Single replacements in a nanobody modelled against a bacterial metallohydrolase

The target is a metallohydrolase of the D-Ala-D-Ala carboxypeptidase family from Pseudomonadota, possibly one domain of a larger protein. The site spans helical segments and neighbouring loops, with a mixture of aromatic, polar and charged residues. The binder is a nanobody of 118 residues. All structures and effects described here come from computation rather than experiment.

Target sequence: MSERISPHFRRGEFACSCGCGFDTVDHGTLEILEATREHFGVPVTVTSGCRCPEYNARIGGAAHSQHKVSRAADIQVKGVDPDEVHDWIDANFPFVSLGRYDTFTHVDTRSDGPARWDG

Starting nanobody: QVQLQESGGGLVQAGGSLRLSCAASGTIFSDDDMGWYRQAPGKEREFVATIKDDSIIKYADSVKGRFTISRDNAKNTVYLQMNSLKPEDTAVYYCAVALNRRGFRLYWGQGTQVTVSS

Modelled complex:
């Protein structure tokens, strides 16, 4: 079991899917995920956390992806529509960046935000 | 390090007004977000308003048209003018600052009580 870094999350949940070991997460991003977990009261799955440059390029990620700098997470909330997750974070943390996707919600703490887009 | 101190809370009758202030210690830039949240007894803390660059402002739907956020960058202070107050506005109001130059950090004040009686 990886190190617990907040009440509901462990470091390993943010690890790059390629297995390179990149597993850091910005403290502020983690705070938004914790607030989301506390609000919905059900498990939050991090479907994508960190992406190293090579992995990001391989899967077609954006060149300036915030996953490359530990500021982003793609999440699913158990039993909750991704649009509902997106809308709640938008209403409660309008200063973070959000991407709306069919099967997950992208959240990031980019310094030049807030950005909003549809994936 | 940022420390936040709210003031201006109190008891007011429905339809009345209050002005909250929050003074920040530490370095805050005009493009850092300053804002307000509130928490009623037995409820979650909820967003009220935020301001960035003196002109980029967002309000919760429940307070639009009644509350006005503003800031004085020279004093590192954010204000919340609350008009047409309702019993539903009763809550502890918290000042917040979101810094993002060296990682995202959200700072909270201690809170000030607002009670709106009918």
């Amino acid at each position: 079991m990886s190190e617990r870094i907040s009440p509901h999350f462990r470091r390993g949940e943010f690890a790059c899917s390629c297995g390179c070991g990149f597993d850091t997460v910005d403290h502020g991003t983690l705070e938004i995920l914790e607030a989301t977990r506390e609000h919905f009261g059900v498990p939050v799955t991090v479907t994508s956390g960190c992406r190293c440059p090579e992995y990001n390029a391989r899967i077609g990620g954006a060149a300036h992806s915030q996953h490359k700098v530990s500021r982003a997470a793609d999440i699913q909330v158990k039993g909750v529509d991704p649009d509902e997750v997106h809308d709640w974070i938008d209403a409660n943390f309008p200063f973070v960046s959000l991407g709306r996707y069919d099967t997950f919600t992208h959240v990031d703490t980019r310094s030049d935000g807030p950005a909003r887009w549809d994936g | 390090q940022v420390q936040l101190q709210e003031s201006g809370g109190g008891l007011v009758q429905a339809g009345g007004s209050l002005r909250l202030s929050c003074a920040a210690s530490g370095t805050i830039f005009s493009d850092d977000d300053m804002g307000w949240y509130r928490q009623a007894p037995g409820k979650e803390r909820e967003f009220v308003a935020t301001i960035k660059d003196d002109s980029i402002i967002k309000y919760a739907d429940s307070v639009k048209g009644r509350f006005t956020i503003s800031r004085d960058n020279a004093k590192n202070t954010v204000y919340l003018q609350m008009n047409s107050l309702k019993p539903e506005d009763t809550a502890v109001y918290y000042c917040a600052v979101a810094l993002n130059r060296r990682g995202f950090r959200l700072y909270w004040g201690q809170g000030t009580q607002v009670t709106v009686s009918s």

Numbering is sequential along each chain and follows no antibody scheme. Each design makes one replacement in the incumbent, the best binder so far, and is compared with it. The starting nanobody is the first incumbent.

Replacing asparagine 100 with phenylalanine, in the binder's CDR3 loop, is predicted to be strongly unfavorable. Asn100 hydrogen-bonds to the target's Arg71 and to the backbone of Thr109 and Arg110, and rests against Ser111. A phenyl ring cannot supply such bonds, which may explain why the variant finds no reliable placement. The starting nanobody stays.

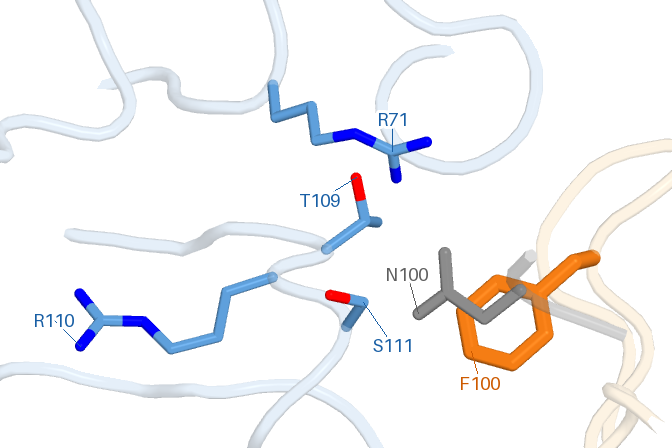
Asparagine 100 to phenylalanine near Arg71, Thr109, Arg110 and Ser111, with the old side chain gray, the new one orange and target residues blue. These views use one predicted model apiece and draw its polar contacts as dashes; the discussion ignores those that don't recur across predictions.

The variant with leucine 106 changed to asparagine, also in CDR3, is expected to bind far less tightly than the incumbent. Leu106 lies against the target's Phe95, whereas the variant has no well-defined docking. A polar amide is probably a poor substitute for hydrocarbon beside that ring, and leucine is retained.

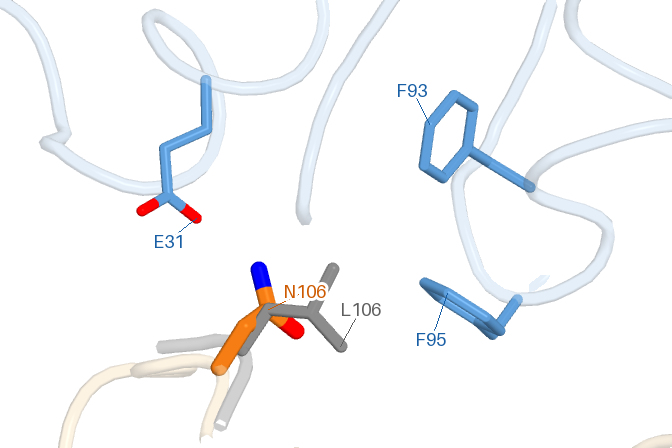
Leucine 106 to asparagine, overlaid on the earlier pose, with target Glu31, Phe93 and Phe95.

With threonine 50 changed to valine in CDR2, the binder appears in the model to hold the target more tightly. Both side chains only graze the target's Pro94 and Phe95, and the binder's Asn100 loses its hydrogen bonds to Arg71 and Arg110. The contacts do not explain the gain, though exchanging a hydroxyl for a methyl may suit these nonpolar neighbours. This design becomes the incumbent.

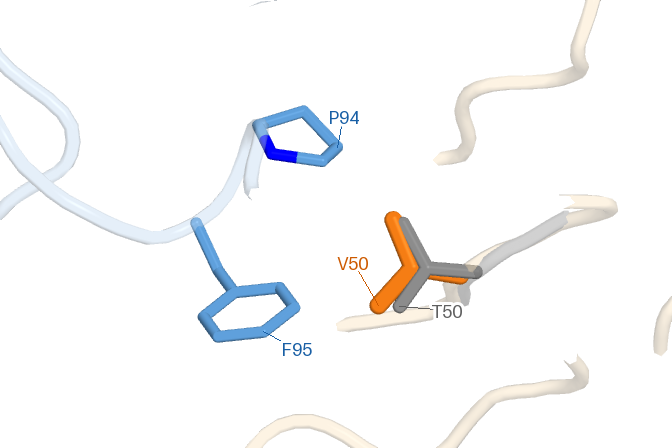
Threonine 50 to valine beside target Pro94 and Phe95.

For lysine 52 to aspartate in CDR2, predicted affinity is much lower than the incumbent's. Lys52 donates a hydrogen bond to the backbone of the target's Gly113, and the variant cannot be placed with confidence. A short, negative side chain would be ill suited to facing a backbone carbonyl. Lysine stays.

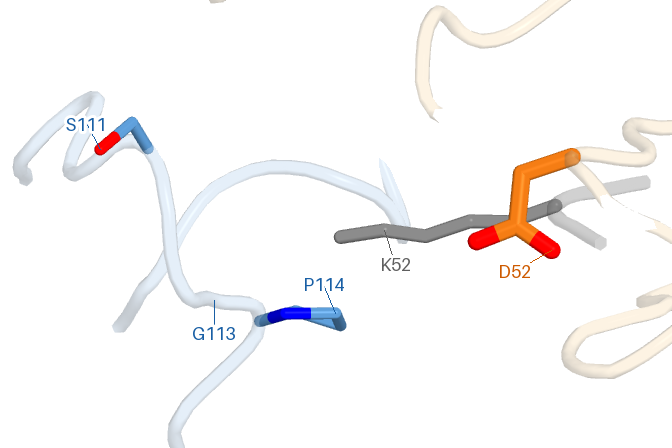
Lysine 52 to aspartate near target Ser111, Gly113 and Pro114.

With aspartate 33 changed to proline in CDR1, modelled binding is about the same as for the incumbent. Either residue sits against the target's Phe95. The binder's Asn100 gains hydrogen bonds to Arg71 and the backbone of Thr109 and Arg110, while its Lys52 loses the bond to Gly113. These shifts may offset each other, and proline is not adopted.

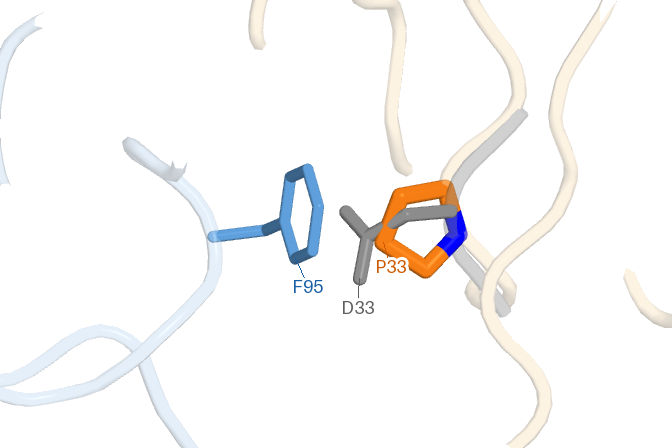
Aspartate 33 to proline beside target Phe95.

The computed outcome of leucine 106 to tyrosine is strongly negative for binding. Leucine's contact with the target's Phe95 gives way to an uncertain docking, as it does with asparagine. The position seems to need a compact nonpolar side chain, and tyrosine may be too bulky or too polar at its tip. The incumbent is unchanged.

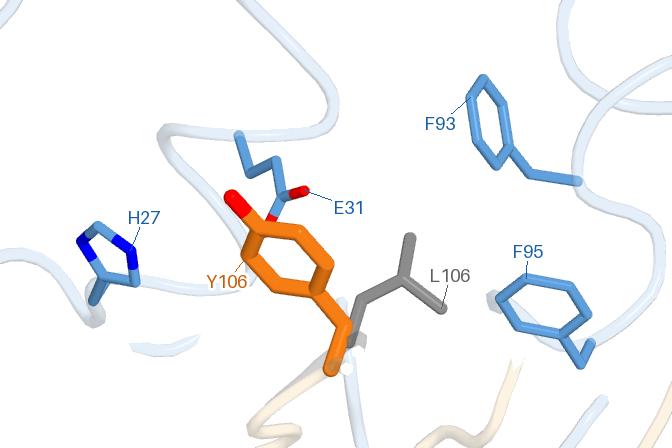
Leucine 106 to tyrosine, overlaid on the earlier pose, with target His27, Glu31, Phe93 and Phe95.

Changing aspartate 33 to tyrosine is predicted to be favorable. Contact with the target's Phe95 persists, and a broad aromatic ring plausibly complements it better than a carboxylate does. The binder's Asn100 gains a hydrogen bond to the Ser111 backbone. Its Lys52 loses the bond to Gly113, which suggests that this bond is dispensable. Tyr33 joins Val50 in the incumbent.

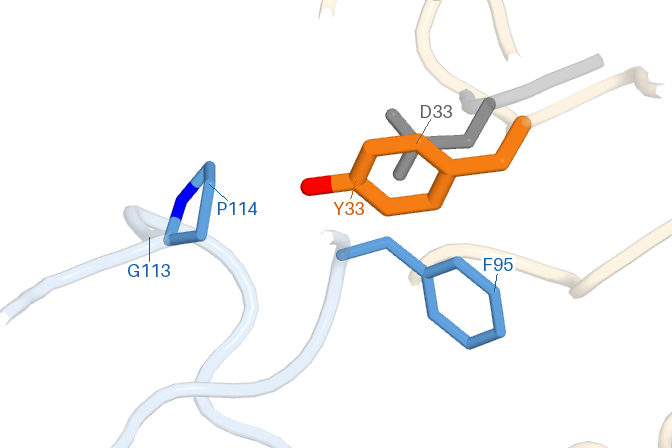
Aspartate 33 to tyrosine with target Phe95, Gly113 and Pro114.

The complex formed with valine 50 changed to aspartate is computed to be far weaker than the incumbent's. Valine only brushes the target's Pro94 and Phe95, yet the variant has no dependable binding geometry. The likely cost is a charge shielded from water beside nonpolar groups. Valine is kept.

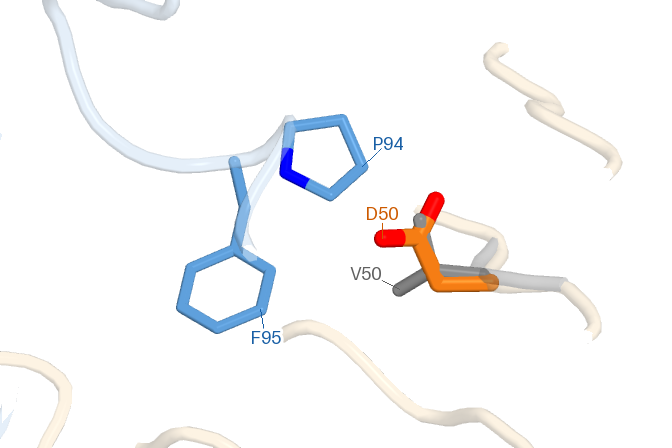
Valine 50 to aspartate, overlaid on the earlier pose, with target Pro94 and Phe95.

With tyrosine 33 changed to histidine, the modelled binder appears to hold the target less tightly. The smaller, more polar ring still meets the target's Phe95, perhaps less effectively. The binder's Lys52 regains its bond to Gly113, but its Lys58 comes close to the target's Arg116, where like charges may repel. Tyrosine remains.

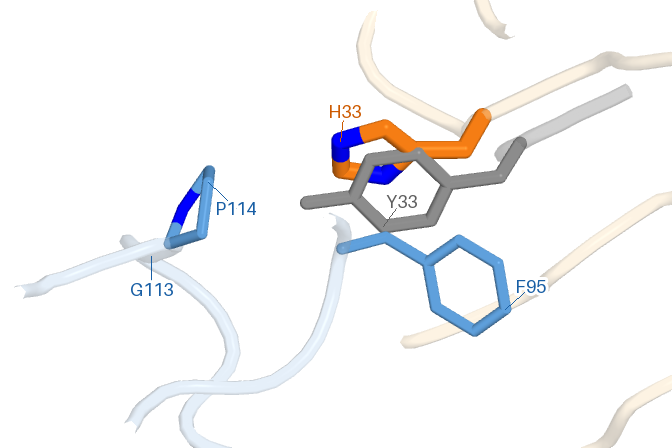
Tyrosine 33 to histidine with target Phe95, Gly113 and Pro114.

For arginine 102 to tyrosine in CDR3, predicted affinity is similar to the incumbent's. Arg102 hydrogen-bonds to the target's Ser70 and the Val69 backbone, whereas tyrosine only skims Asp26 and Gly28. The binder's Asn100 also loses its bond to Ser111, and its Phe104 loses contact with Gly28. The contacts do not show why these losses are tolerated. Arginine is retained.

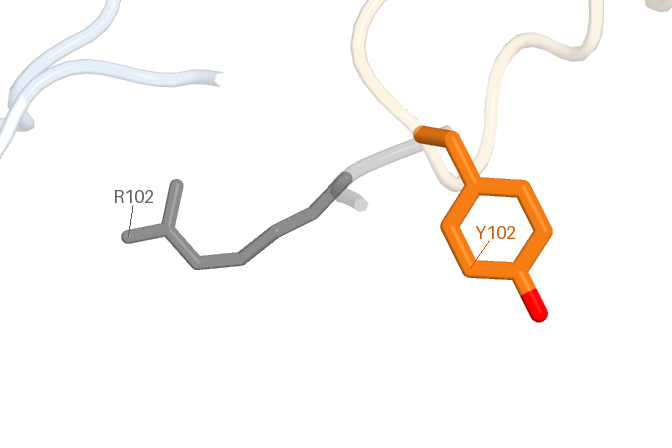
Arginine 102 to tyrosine, with the old binder overlaid on the new pose and no target residue near enough to draw.

With asparagine 100 changed to phenylalanine, now alongside Tyr33 and Val50, predicted binding is stronger than for the incumbent. Here Asn100 touches the target's Ser111 and bonds to its backbone. Phenylalanine instead nestles against Phe95, Thr109 and Ser111, while its own backbone hydrogen-bonds to Arg71. The binder's Phe104 gains a backbone bond to Asp26 and contact with Ile32 and Val96.

The same replacement is very unfavorable in the starting nanobody, so its value depends on context. Asparagine may now have less to lose, although the roles of Tyr33 and Val50 cannot be separated. Phe100 is carried forward.

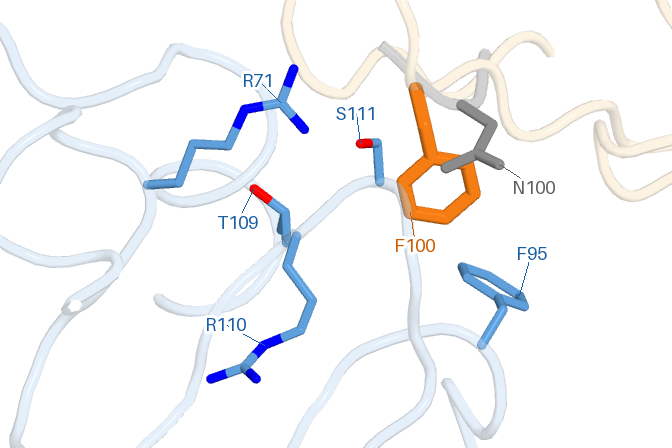
Asparagine 100 to phenylalanine among target Arg71, Phe95, Thr109, Arg110 and Ser111.

The computed outcome of arginine 102 to aspartate is sharply negative. In this incumbent, Arg102 makes only glancing contact with the target's Arg71. Aspartate forms a backbone-to-backbone hydrogen bond with Gly28, and the binder's Arg105 gains a salt bridge to Glu31. However, its Phe100 leaves Phe95 and Thr109, and its Phe104 loses the bond to Asp26. The new polar links apparently cannot repay the disturbed packing, and arginine stays.

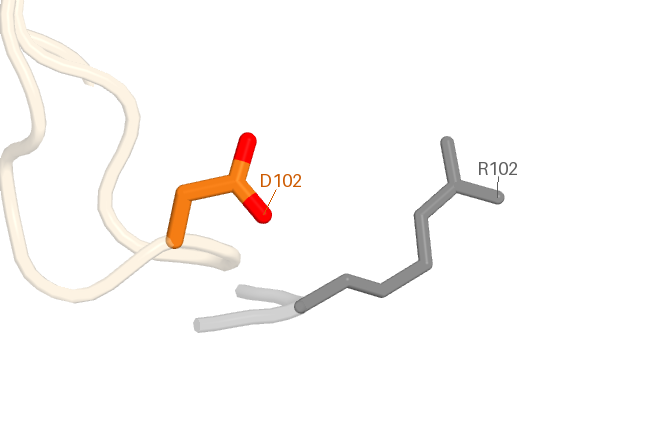
Arginine 102 to aspartate, with the old binder overlaid on the new pose and no target residue near enough to draw.

Changing lysine 52 to arginine has essentially no predicted effect. Both residues just reach the target's Gly113, and the binder's Phe104 loses contact with Val96 at no evident cost. Taken with the aspartate result, this suggests that charge or length matters more here than a particular bond. Lysine is kept.

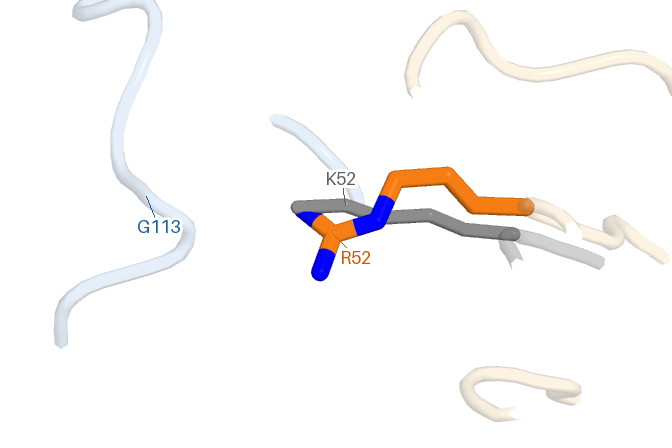
Lysine 52 to arginine near target Gly113.

The variant with tyrosine 33 changed to asparagine is expected to bind less tightly than the incumbent. Asparagine still touches the target's Phe95, and the bond from the binder's Lys52 to Gly113 returns. As with histidine, that bond does not seem to compensate for giving up the larger ring. Tyr33 stays.

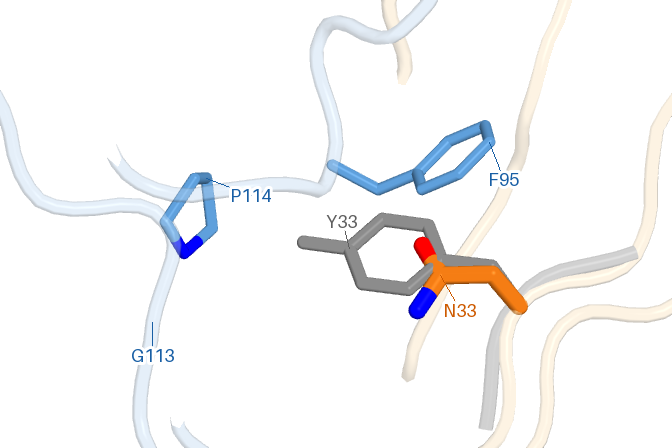
Tyrosine 33 to asparagine with target Phe95, Gly113 and Pro114.

With serine 55 changed to glycine in CDR2, the binder appears by computation to hold the target more tightly. Neither residue has a lasting contact with the target, so the contacts offer no explanation. Glycine's backbone freedom may ease the loop's conformation. This design becomes the incumbent.

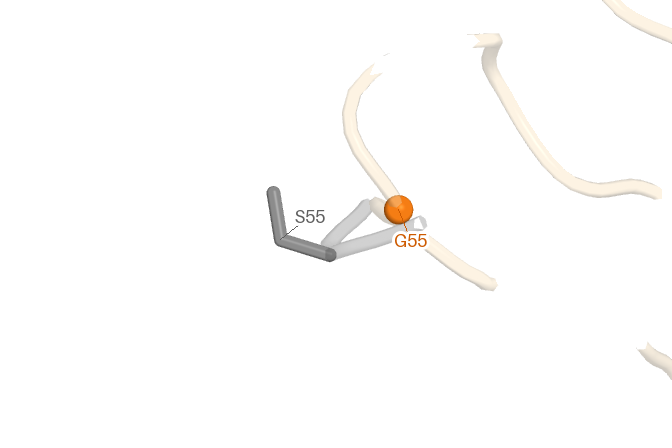
Serine 55 to glycine, with no target residue near enough to draw.

For arginine 105 to leucine in CDR3, predicted affinity is far lower. Arg105 forms a salt bridge with the target's Asp26 and lies against His27, whereas leucine makes no persistent contact. The binder's adjacent Leu106 also comes away from Phe93 and Phe95, suggesting that arginine anchors this stretch of the loop. It is retained.

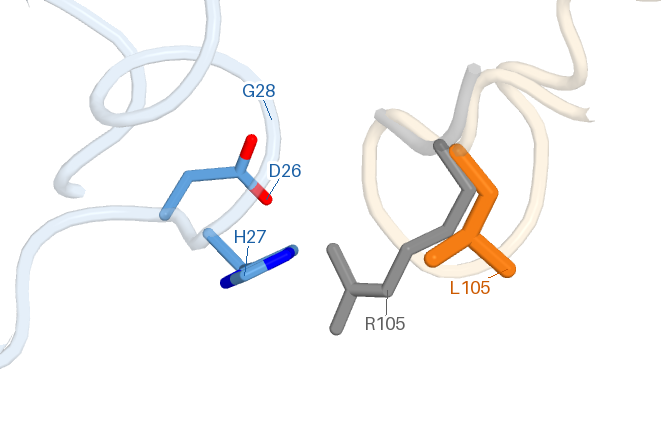
Arginine 105 to leucine near target Asp26, His27 and Gly28.

With phenylalanine 100 changed to arginine, modelled binding is much weaker than for the incumbent. The ring's contacts with the target's Phe95, Thr109 and Ser111 give way to a different pose. Arginine forms a salt bridge with Asp26 and a hydrogen bond to Thr109, but approaches the positive Arg71. Repulsion and lost packing probably outweigh the new bonds, and Phe100 stays.

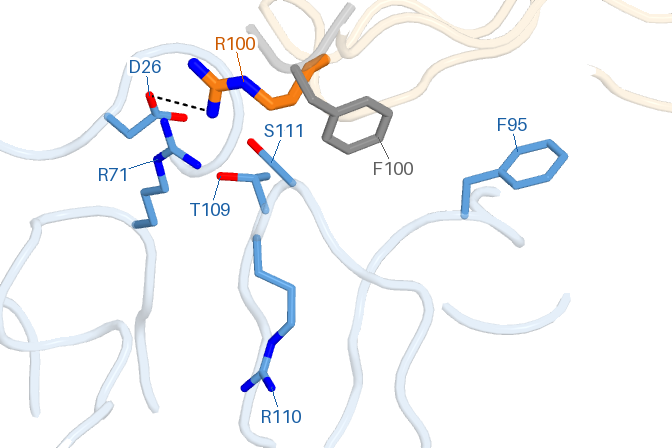
Phenylalanine 100 to arginine with target Asp26, Arg71, Phe95, Thr109 and Ser111.

The best design overall combines aspartate 33 to tyrosine, threonine 50 to valine, serine 55 to glycine and asparagine 100 to phenylalanine. It is predicted to bind far better than the starting nanobody, with a confidently modelled interface.

Final nanobody: QVQLQESGGGLVQAGGSLRLSCAASGTIFSDDYMGWYRQAPGKEREFVAVIKDDGIIKYADSVKGRFTISRDNAKNTVYLQMNSLKPEDTAVYYCAVALFRRGFRLYWGQGTQVTVSS

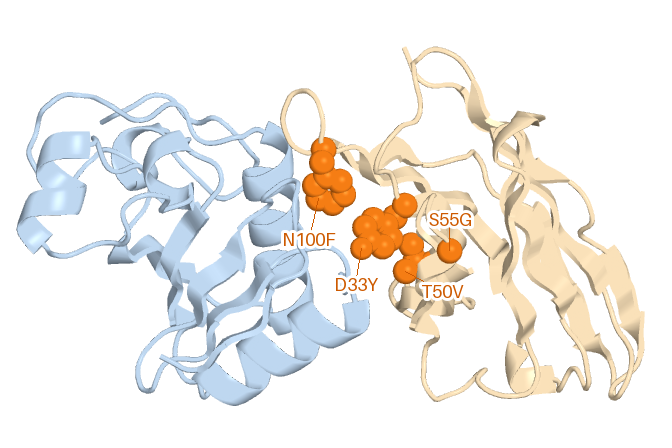
The final complex, with the target pale blue, the binder pale orange and side chains that differ from the start as orange spheres.

The predictions favor a binder that surrounds the target's Phe95 with aromatic and nonpolar side chains: Tyr33, Ala98, Phe100, Phe104 and Leu106. Phe100 is favored only with Tyr33 and Val50 present. At the polar rim, the binder's Arg105 pairs with Asp26, and the backbones of its Phe100 and Phe104 bond to Arg71, Asp26 and Gly28. Further contacts, untested by replacement, link the binder's Tyr37, Glu44, Phe47 and Lys58 to the target's His39, Asn92 and Pro94. In CDR2, the models favor valine at 50, a long positive side chain at 52 and glycine at 55.

The binder changes to avoid, on these predictions, are aspartate at 50, 52 or 102, smaller polar residues in place of Tyr33, asparagine or tyrosine at 106, leucine at 105 and arginine at 100. Added hydrogen bonds and salt bridges do not appear to help when they come at the expense of packing around the target's Phe95.